# Exploring a minibinder against a SnoaL-like protein

The target is a SnoaL-like protein from Gammaproteobacteria.

Target sequence: MRIDQVEPQNEAQREQLRLVRHWEQTYNTDVGRLVRECYAPDAHLCFNSAEVRGHEQLLRVCEGVFGACPTRRMRVDHVHFSGVDTVILEAAILDLAQPEFYSPFCTILTVRDGRIATDRTYLEPTRWPGLAGAVAHVSPGGLGRKDP

Starting binder sequence: MRRLFRRIRRRLRRLRRRAFDNPEAFAAVMFAIMLAEDALRKAERGEPLGNVERQAAIEALELIDRIAEEYPDDEDAREIRRIIREIIRRLRQ

Here is the predicted structure of the unmutated complex.
């Protein structure tokens, strides 16, 4: 189900969908706003096995991946609600400069007080330019493959 | 090939809605489908596919099969299992 066809069933789901749309929009326009407006100050993110905590580290990672690929864009394809605070996203990284580039991923977000509290992303490291370098500075364990 | 993977994703999304609401398992399964699709595309084009990469894709598909096995009377689960077995067969060629 594409994101524009999702029908939220309650107020929590409506707020979660608004947050996901804002998350997609700010990723594609202004990563400073993405970090400040979408994520809790103590948000905990995992990109496979790499851990990123808080606004400072997340902004560095965002700057790294956009530095490596300034024409990158994120597109959310499907939204799935789970419980009272969890959203599962099927999405992809695209590159406007390379129309055939396609990096699908799946993300689990937990939402608290209108902000993302946790963000767990399953992705293919070789299709996410700049991420390995960016997370090396904040997570020495690197991107390692996430066990199923 | 792309049609097989679109079918399995669609049926898995329906199964999740109906019987299987486990965010971590669902996300891992969707990621496993991506790995299997990449591996099969490489194999079909004759590109080198490492033994570790091939085995990882097969193990991910076997996880999906085990999850679907828990819903033996579900039409979507049965079709997921049928498609997964065909994909594994192709990966082992």
């Amino acid at each position: 189900m594409r994101i524009d066809q999702v029908e939220p069933q309650n107020e929590a789901q409506r707020e979660q969908l608004r947050l996901v749309r804002h998350w997609e929009q700010t990723y594609n326009t202004d990563v400073g706003r993405l970090v400040r407006e979408c994520y809790a100050p103590d948000a905990h993110l995992c990109f496979n096995s790499a851990e990123v905590r808080g606004h400072e580290q997340l902004l560095r990672v965002c700057e790294g991946v956009f530095g490596a690929c300034p024409t990158r864009r994120m597109r959310v394809d499907h939204v799935h609600f789970s419980g009272v605070d969890t959203v599962i996203l099927e999405a992809a990284i695209l590159d406007l400069a390379q129309p055939e580039f396609y990096s699908p991923f799946c993300t689990i977000l937990t939402v608290r007080d209108g902000r993302i509290a946790t963000d767990r992303t399953y992705l293919e490291p070789t299709r996410w330019p700049g991420l390995a370098g960016a997370v090396a500075h904040v997570s020495p364990g690197g991107l390692g493959r996430k066990d199923p | 090939m792309r049609r097989l993977f679109r079918r399995i994703r669609r049926r898995l999304r329906r199964l999740r809605r109906r019987a299987f609401d486990n965010p971590e398992a669902f996300a891992a399964v969707m990621f496993a489908i991506m790995l299997a699709e990449d591996a099969l595309r490489k194999a079909e084009r004759g590109e080198p596919l490492g033994n570790v990469e091939r085995q990882a894709a097969i193990e991910a598909l076997e996880l999906i099969d085990r999850i679907a096995e828990e819903y033996p009377d579900d039409e979507d689960a049965r079709e997921i299992r049928r498609i997964i077995r065909e994909i594994i067969r192709r990966l082992r060629q």

All structures and binding changes described here are computed predictions, unconfirmed by measurement.

## 1. R9->Q

Problem: Binder R9, in helix 1, only grazes target E90. What is R9->Q predicted to do to binding?

Solution: It strengthens predicted binding, and the replacement is carried forward. Q9 makes no lasting contact. Binder D38 gains contact with target Y102, while binder L63 loses target P148. Removing a charge from this arginine-rich helix may ease internal repulsion, but the contacts offer no clear explanation.

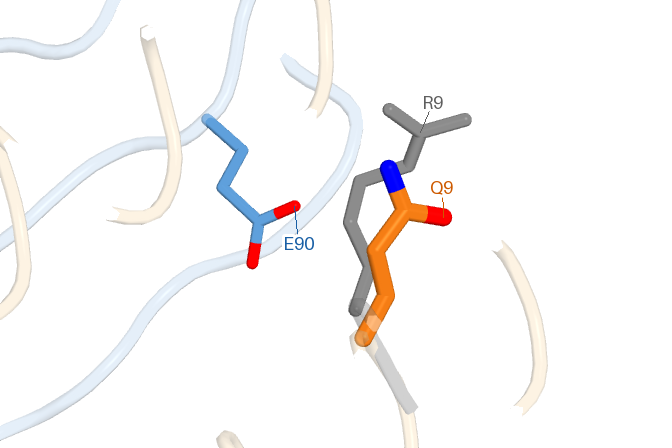
R9->Q near target E90, with the old side chain gray, the new one orange and target residues blue. The close-ups each come from a single predicted structure, whose polar contacts are dashed; the text goes by what most predictions agree on, which may be fewer bonds.

## 2. D21->G

Problem: Binder D21, in the loop before helix 2, lightly touches target S82. Should D21->G be expected to bind better or worse than the best design so far?

Solution: Much worse; predicted binding drops. G21 has no steady partner, binder M34 gains target E90, and binder F31 loses target C106. Glycine may loosen the loop that positions helix 2.

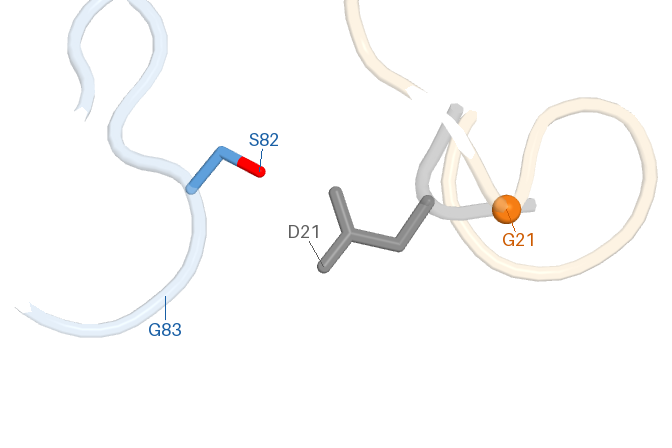
D21->G beside target S82 and G83.

## 3. E24->Y

Problem: Binder E24, in helix 2, rests against target I108. Is modelled binding stronger or weaker with E24->Y?

Solution: Far weaker in the prediction, and the mutant cannot be placed reliably on the target. Tyrosine adds bulk and removes a charge that paired with target R120 in the starting design; either could matter.

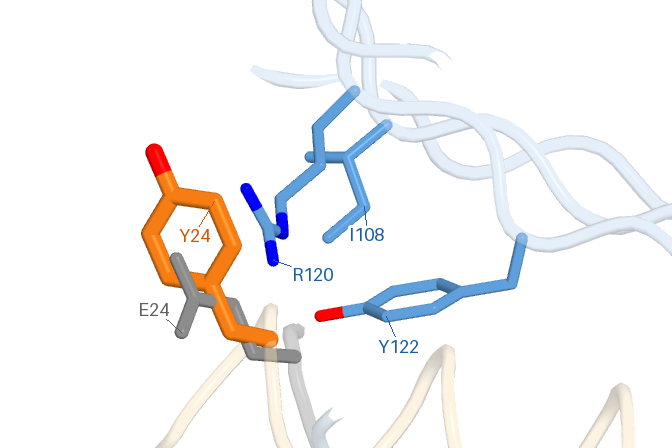
E24->Y with target I108, R120 and Y122.

## 4. A27->K

Problem: Binder A27, in helix 2, nestles against target I108 and Y122. Does A27->K bring stronger predicted binding than the best design so far?

Solution: No, predicted binding weakens sharply, and no dependable arrangement of the complex emerges. A long, charged lysine probably cannot fit where a methyl group meets this largely nonpolar surface.

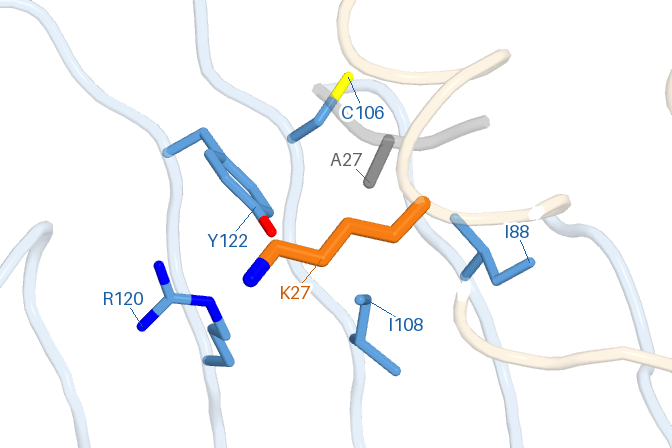
A27->K, overlaid on the earlier design's pose, with target I88, C106, I108, R120 and Y122.

## 5. L63->I

Problem: Binder L63, in helix 3, currently has no consistent contact with the target. Would L63->I help or hurt the modelled interaction?

Solution: It helps predicted binding and joins R9->Q in the best design so far. I63 meets target P148, and binder R16 gains contact with target H80. Isoleucine branches nearer the backbone, which may present its nonpolar surface better to the proline ring.

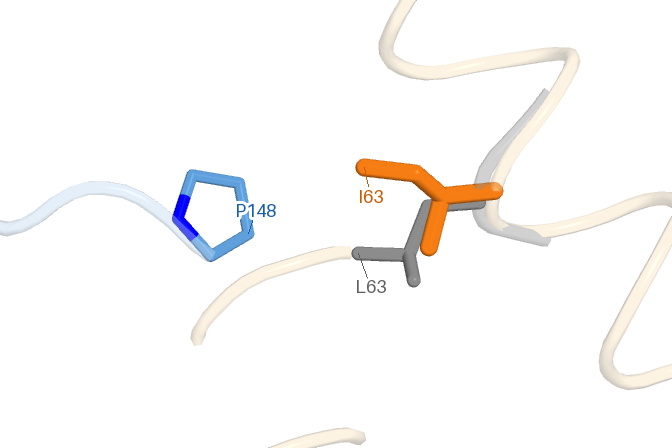
L63->I beside target P148.

## 6. A27->V

Problem: Binder A27 sets its methyl group against target I108 and Y122. What does A27->V do to computed binding?

Solution: It greatly weakens computed binding, leaving the binder's placement uncertain. Since nonpolar valine fares badly as well as lysine, size is the likely limit: helix 2 seems to lie too close to the target's strands for anything larger.

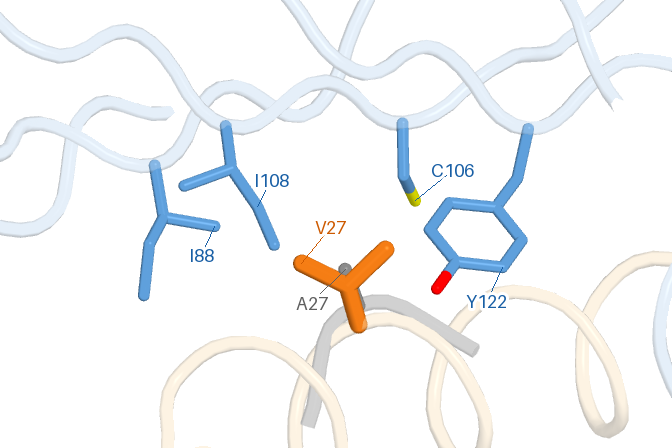
A27->V among target I88, C106, I108 and Y122.

## 7. F20->L

Problem: Binder F20, in the loop after helix 1, has no steady target partner. Is the F20->L mutant predicted to bind better or worse than the best design so far?

Solution: Worse; predicted binding falls steeply. L20 has no partner either, and binder R16 loses target H80. The contacts hardly explain so large a drop, though the aromatic ring may support the binder's own fold.

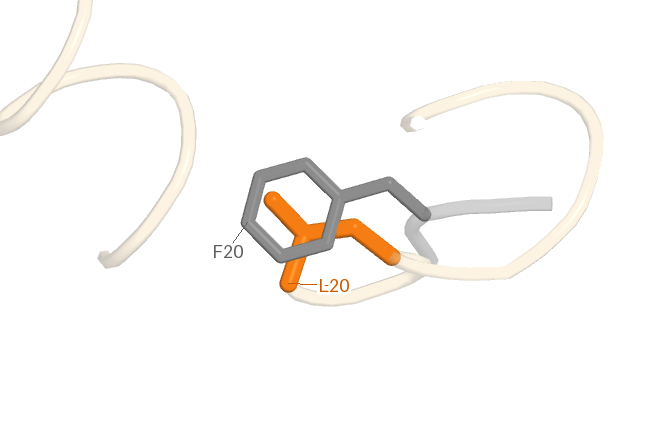
F20->L, with no target residue close enough to be drawn.

## 8. M30->F

Problem: Binder M30, in helix 2, lies against target E90 and C106. Which word fits predicted binding after M30->F: stronger or weaker?

Solution: Weaker, by a wide predicted margin. F30 keeps both partners, but binder R16 loses target H80 and its hydrogen bond to the target F81 backbone, while binder F31 loses target P104. A rigid ring may push the surfaces apart where flexible methionine adapts.

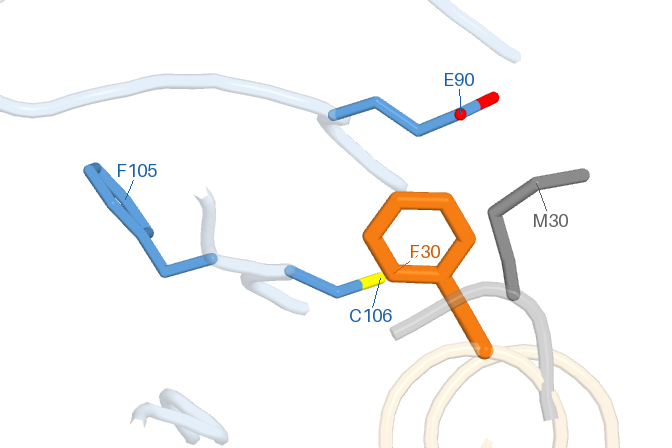
M30->F with target E90, F105 and C106.

## 9. F31->W

Problem: Binder F31, in helix 2, sits among target P104, F105, C106, Y122, L123 and E124. Does F31->W yield stronger modelled binding than the best design so far?

Solution: No, modelled binding is much weaker. W31 hydrogen-bonds to the target P104 backbone and keeps the other partners, but binder R16 loses target H80. The pocket seems sized for phenylalanine, and a new hydrogen bond apparently cannot offset the extra bulk.

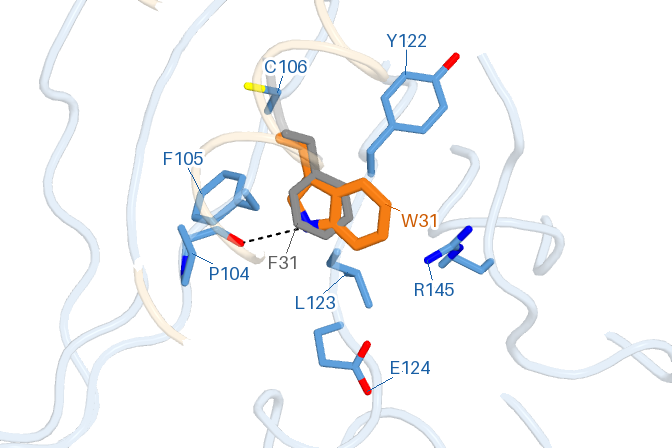
F31->W among target P104, F105, C106, Y122, L123 and E124.

## 10. E24->A

Problem: Binder E24 now contacts target I108 and R120, forming a salt bridge with the latter. Would E24->A help or hurt the predicted interaction?

Solution: It hurts the predicted interaction badly. A24 only brushes target I108 and Y122, and binder I63 loses target P148. Both alanine and tyrosine give large losses here, suggesting that glutamate's negative charge near target R120 matters.

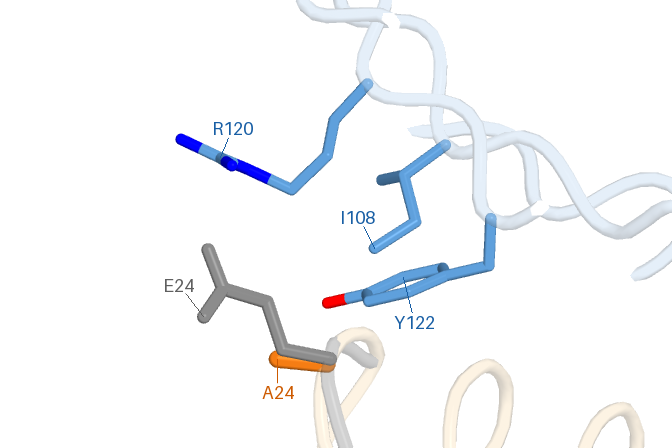
E24->A with target I108, R120 and Y122.

## 11. M30->Y

Problem: Binder M30 lays its flexible side chain along target E90 and C106. What is M30->Y expected to do to binding?

Solution: It is expected to weaken binding severely, and the mutant has no trustworthy bound position. As with phenylalanine, the ring probably crowds this site, and tyrosine adds a hydroxyl that may be costly to bury.

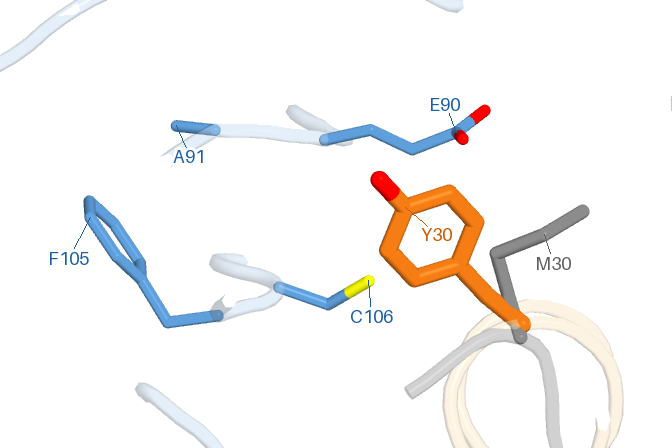
M30->Y, overlaid on the earlier design's pose, with target E90, A91, F105 and C106.

## 12. L35->F

Problem: Binder L35, in helix 2, makes glancing contact with target P104, E124 and R127. Is L35->F predicted to bind better or worse than the best design so far?

Solution: Far worse in the prediction, with no reliable geometry for the complex. Light contact need not mean spare room: the larger ring may collide with the target or disturb neighboring binder side chains.

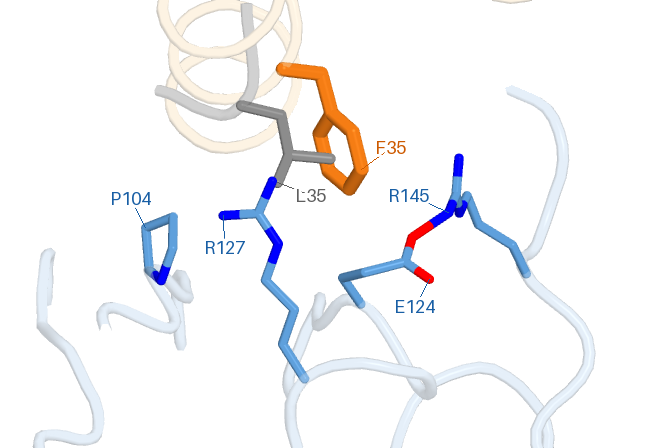
L35->F, overlaid on the earlier design's pose, with target P104, E124, R127 and R145.

## 13. P23->T

Problem: Binder P23, at the start of helix 2, presses against target I88 and I108. Is computed binding stronger or weaker with P23->T?

Solution: Computed binding is much weaker. T23 keeps both partners and hydrogen-bonds to target S82, and binder E53 gains a salt bridge with target R127. However, binder R13, R16 and M30 lose target H78, H80 and C106, respectively. Proline's rigidity may keep the wider interface aligned.

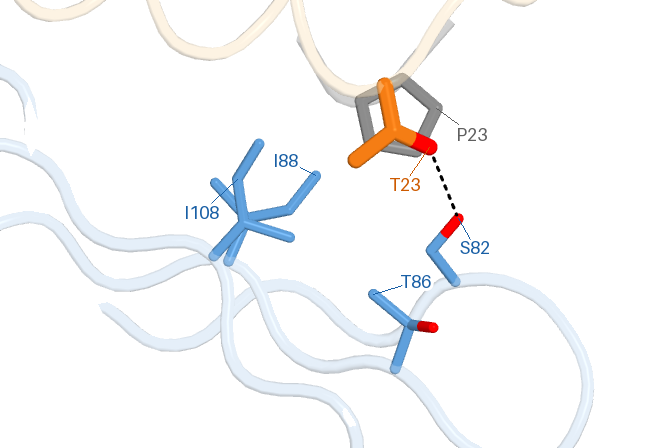
P23->T with target S82, T86, I88 and I108.

## 14. I63->M

Problem: Binder I63, in helix 3, leans on target P148. Would I63->M help or hurt the modelled interaction?

Solution: It hurts predicted binding, though less than the other setbacks. M63 makes no sustained target contact. Like leucine, methionine lacks isoleucine's branch near the backbone, which may be what holds the side chain against the proline.

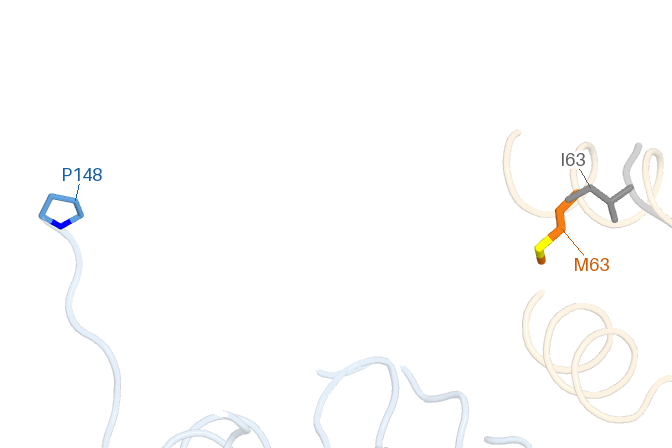
I63->M beside target P148.

## 15. M34->Y

Problem: Binder M34, in helix 2, covers target P104 and C106. What does M34->Y do to predicted binding?

Solution: It weakens predicted binding greatly, and how the mutant would dock is unclear. As at binder position 30, one turn away, this surface seems to suit a pliable nonpolar chain better than a broad aromatic ring.

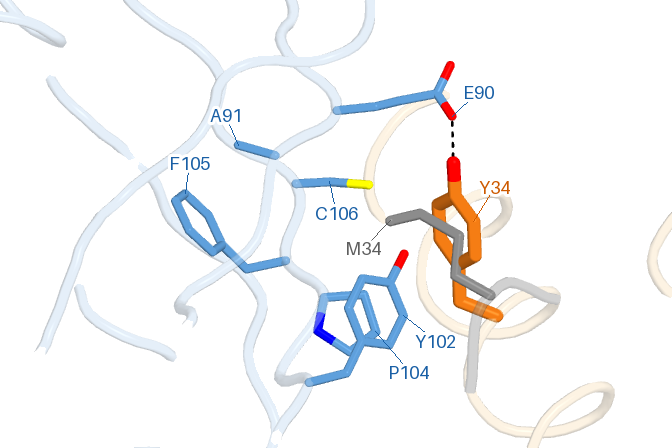
M34->Y among target E90, A91, Y102, P104, F105 and C106.

## 16. D38->G

Problem: Binder D38, in helix 2, touches target Y102 and forms a salt bridge with target R127. Does D38->G bring stronger computed binding than the best design so far?

Solution: No, computed binding drops sharply. G38 keeps neither contact, and binder R16, E24 and F31 lose their packing against target H80, R120 and P104, respectively. Losing the charge pair probably matters, and glycine may also destabilize the helix.

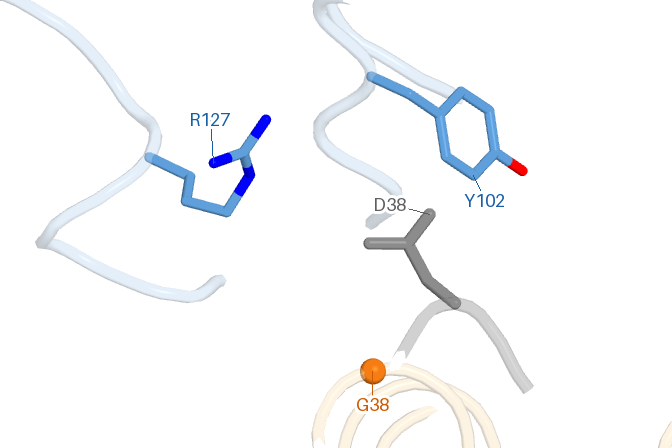
D38->G with target Y102 and R127.

## What the predictions favor

The best design overall carries R9->Q + L63->I and is predicted to bind far better than the starting design, with a confidently modelled interface.

Final binder sequence: MRRLFRRIQRRLRRLRRRAFDNPEAFAAVMFAIMLAEDALRKAERGEPLGNVERQAAIEALEIIDRIAEEYPDDEDAREIRRIIREIIRRLRQ

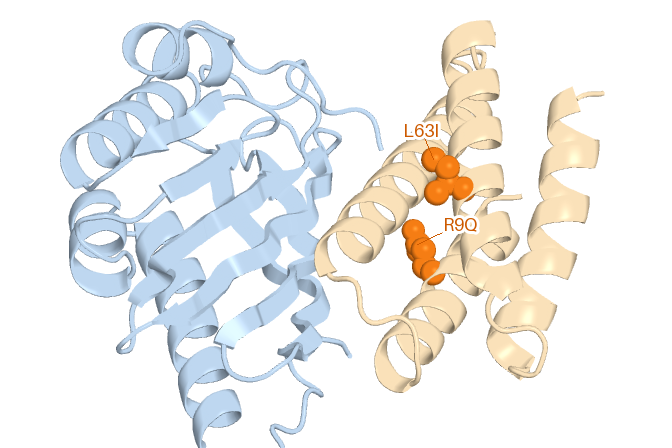
The final complex, with the target pale blue, the binder pale orange and side chains that differ from the start as orange spheres.

Binder helix 2 carries most of the interface. Along its nonpolar face, the predictions favor rigid P23 against target I88 and I108, tiny A27 against target I108 and Y122, flexible M30 and M34 around target C106, and the F31 ring between target P104 and Y122.

Around this core, they favor complementary charges: binder E24 and D38 pair with target R120 and R127. Binder R13 and R45 pair with target E90 and E100, while binder R16 and F26 meet target H80, although no mutant tests those four positions. At the edges, glutamine is preferred to arginine at binder position 9, and isoleucine to leucine or methionine at 63.

The predictions argue against enlarging binder positions 27, 30, 31, 34 or 35, removing the acids at 24 or 38, and disturbing F20, D21 or P23 at the entrance to helix 2. They favor preserving a close fit across the whole surface over adding bulk or an extra hydrogen bond.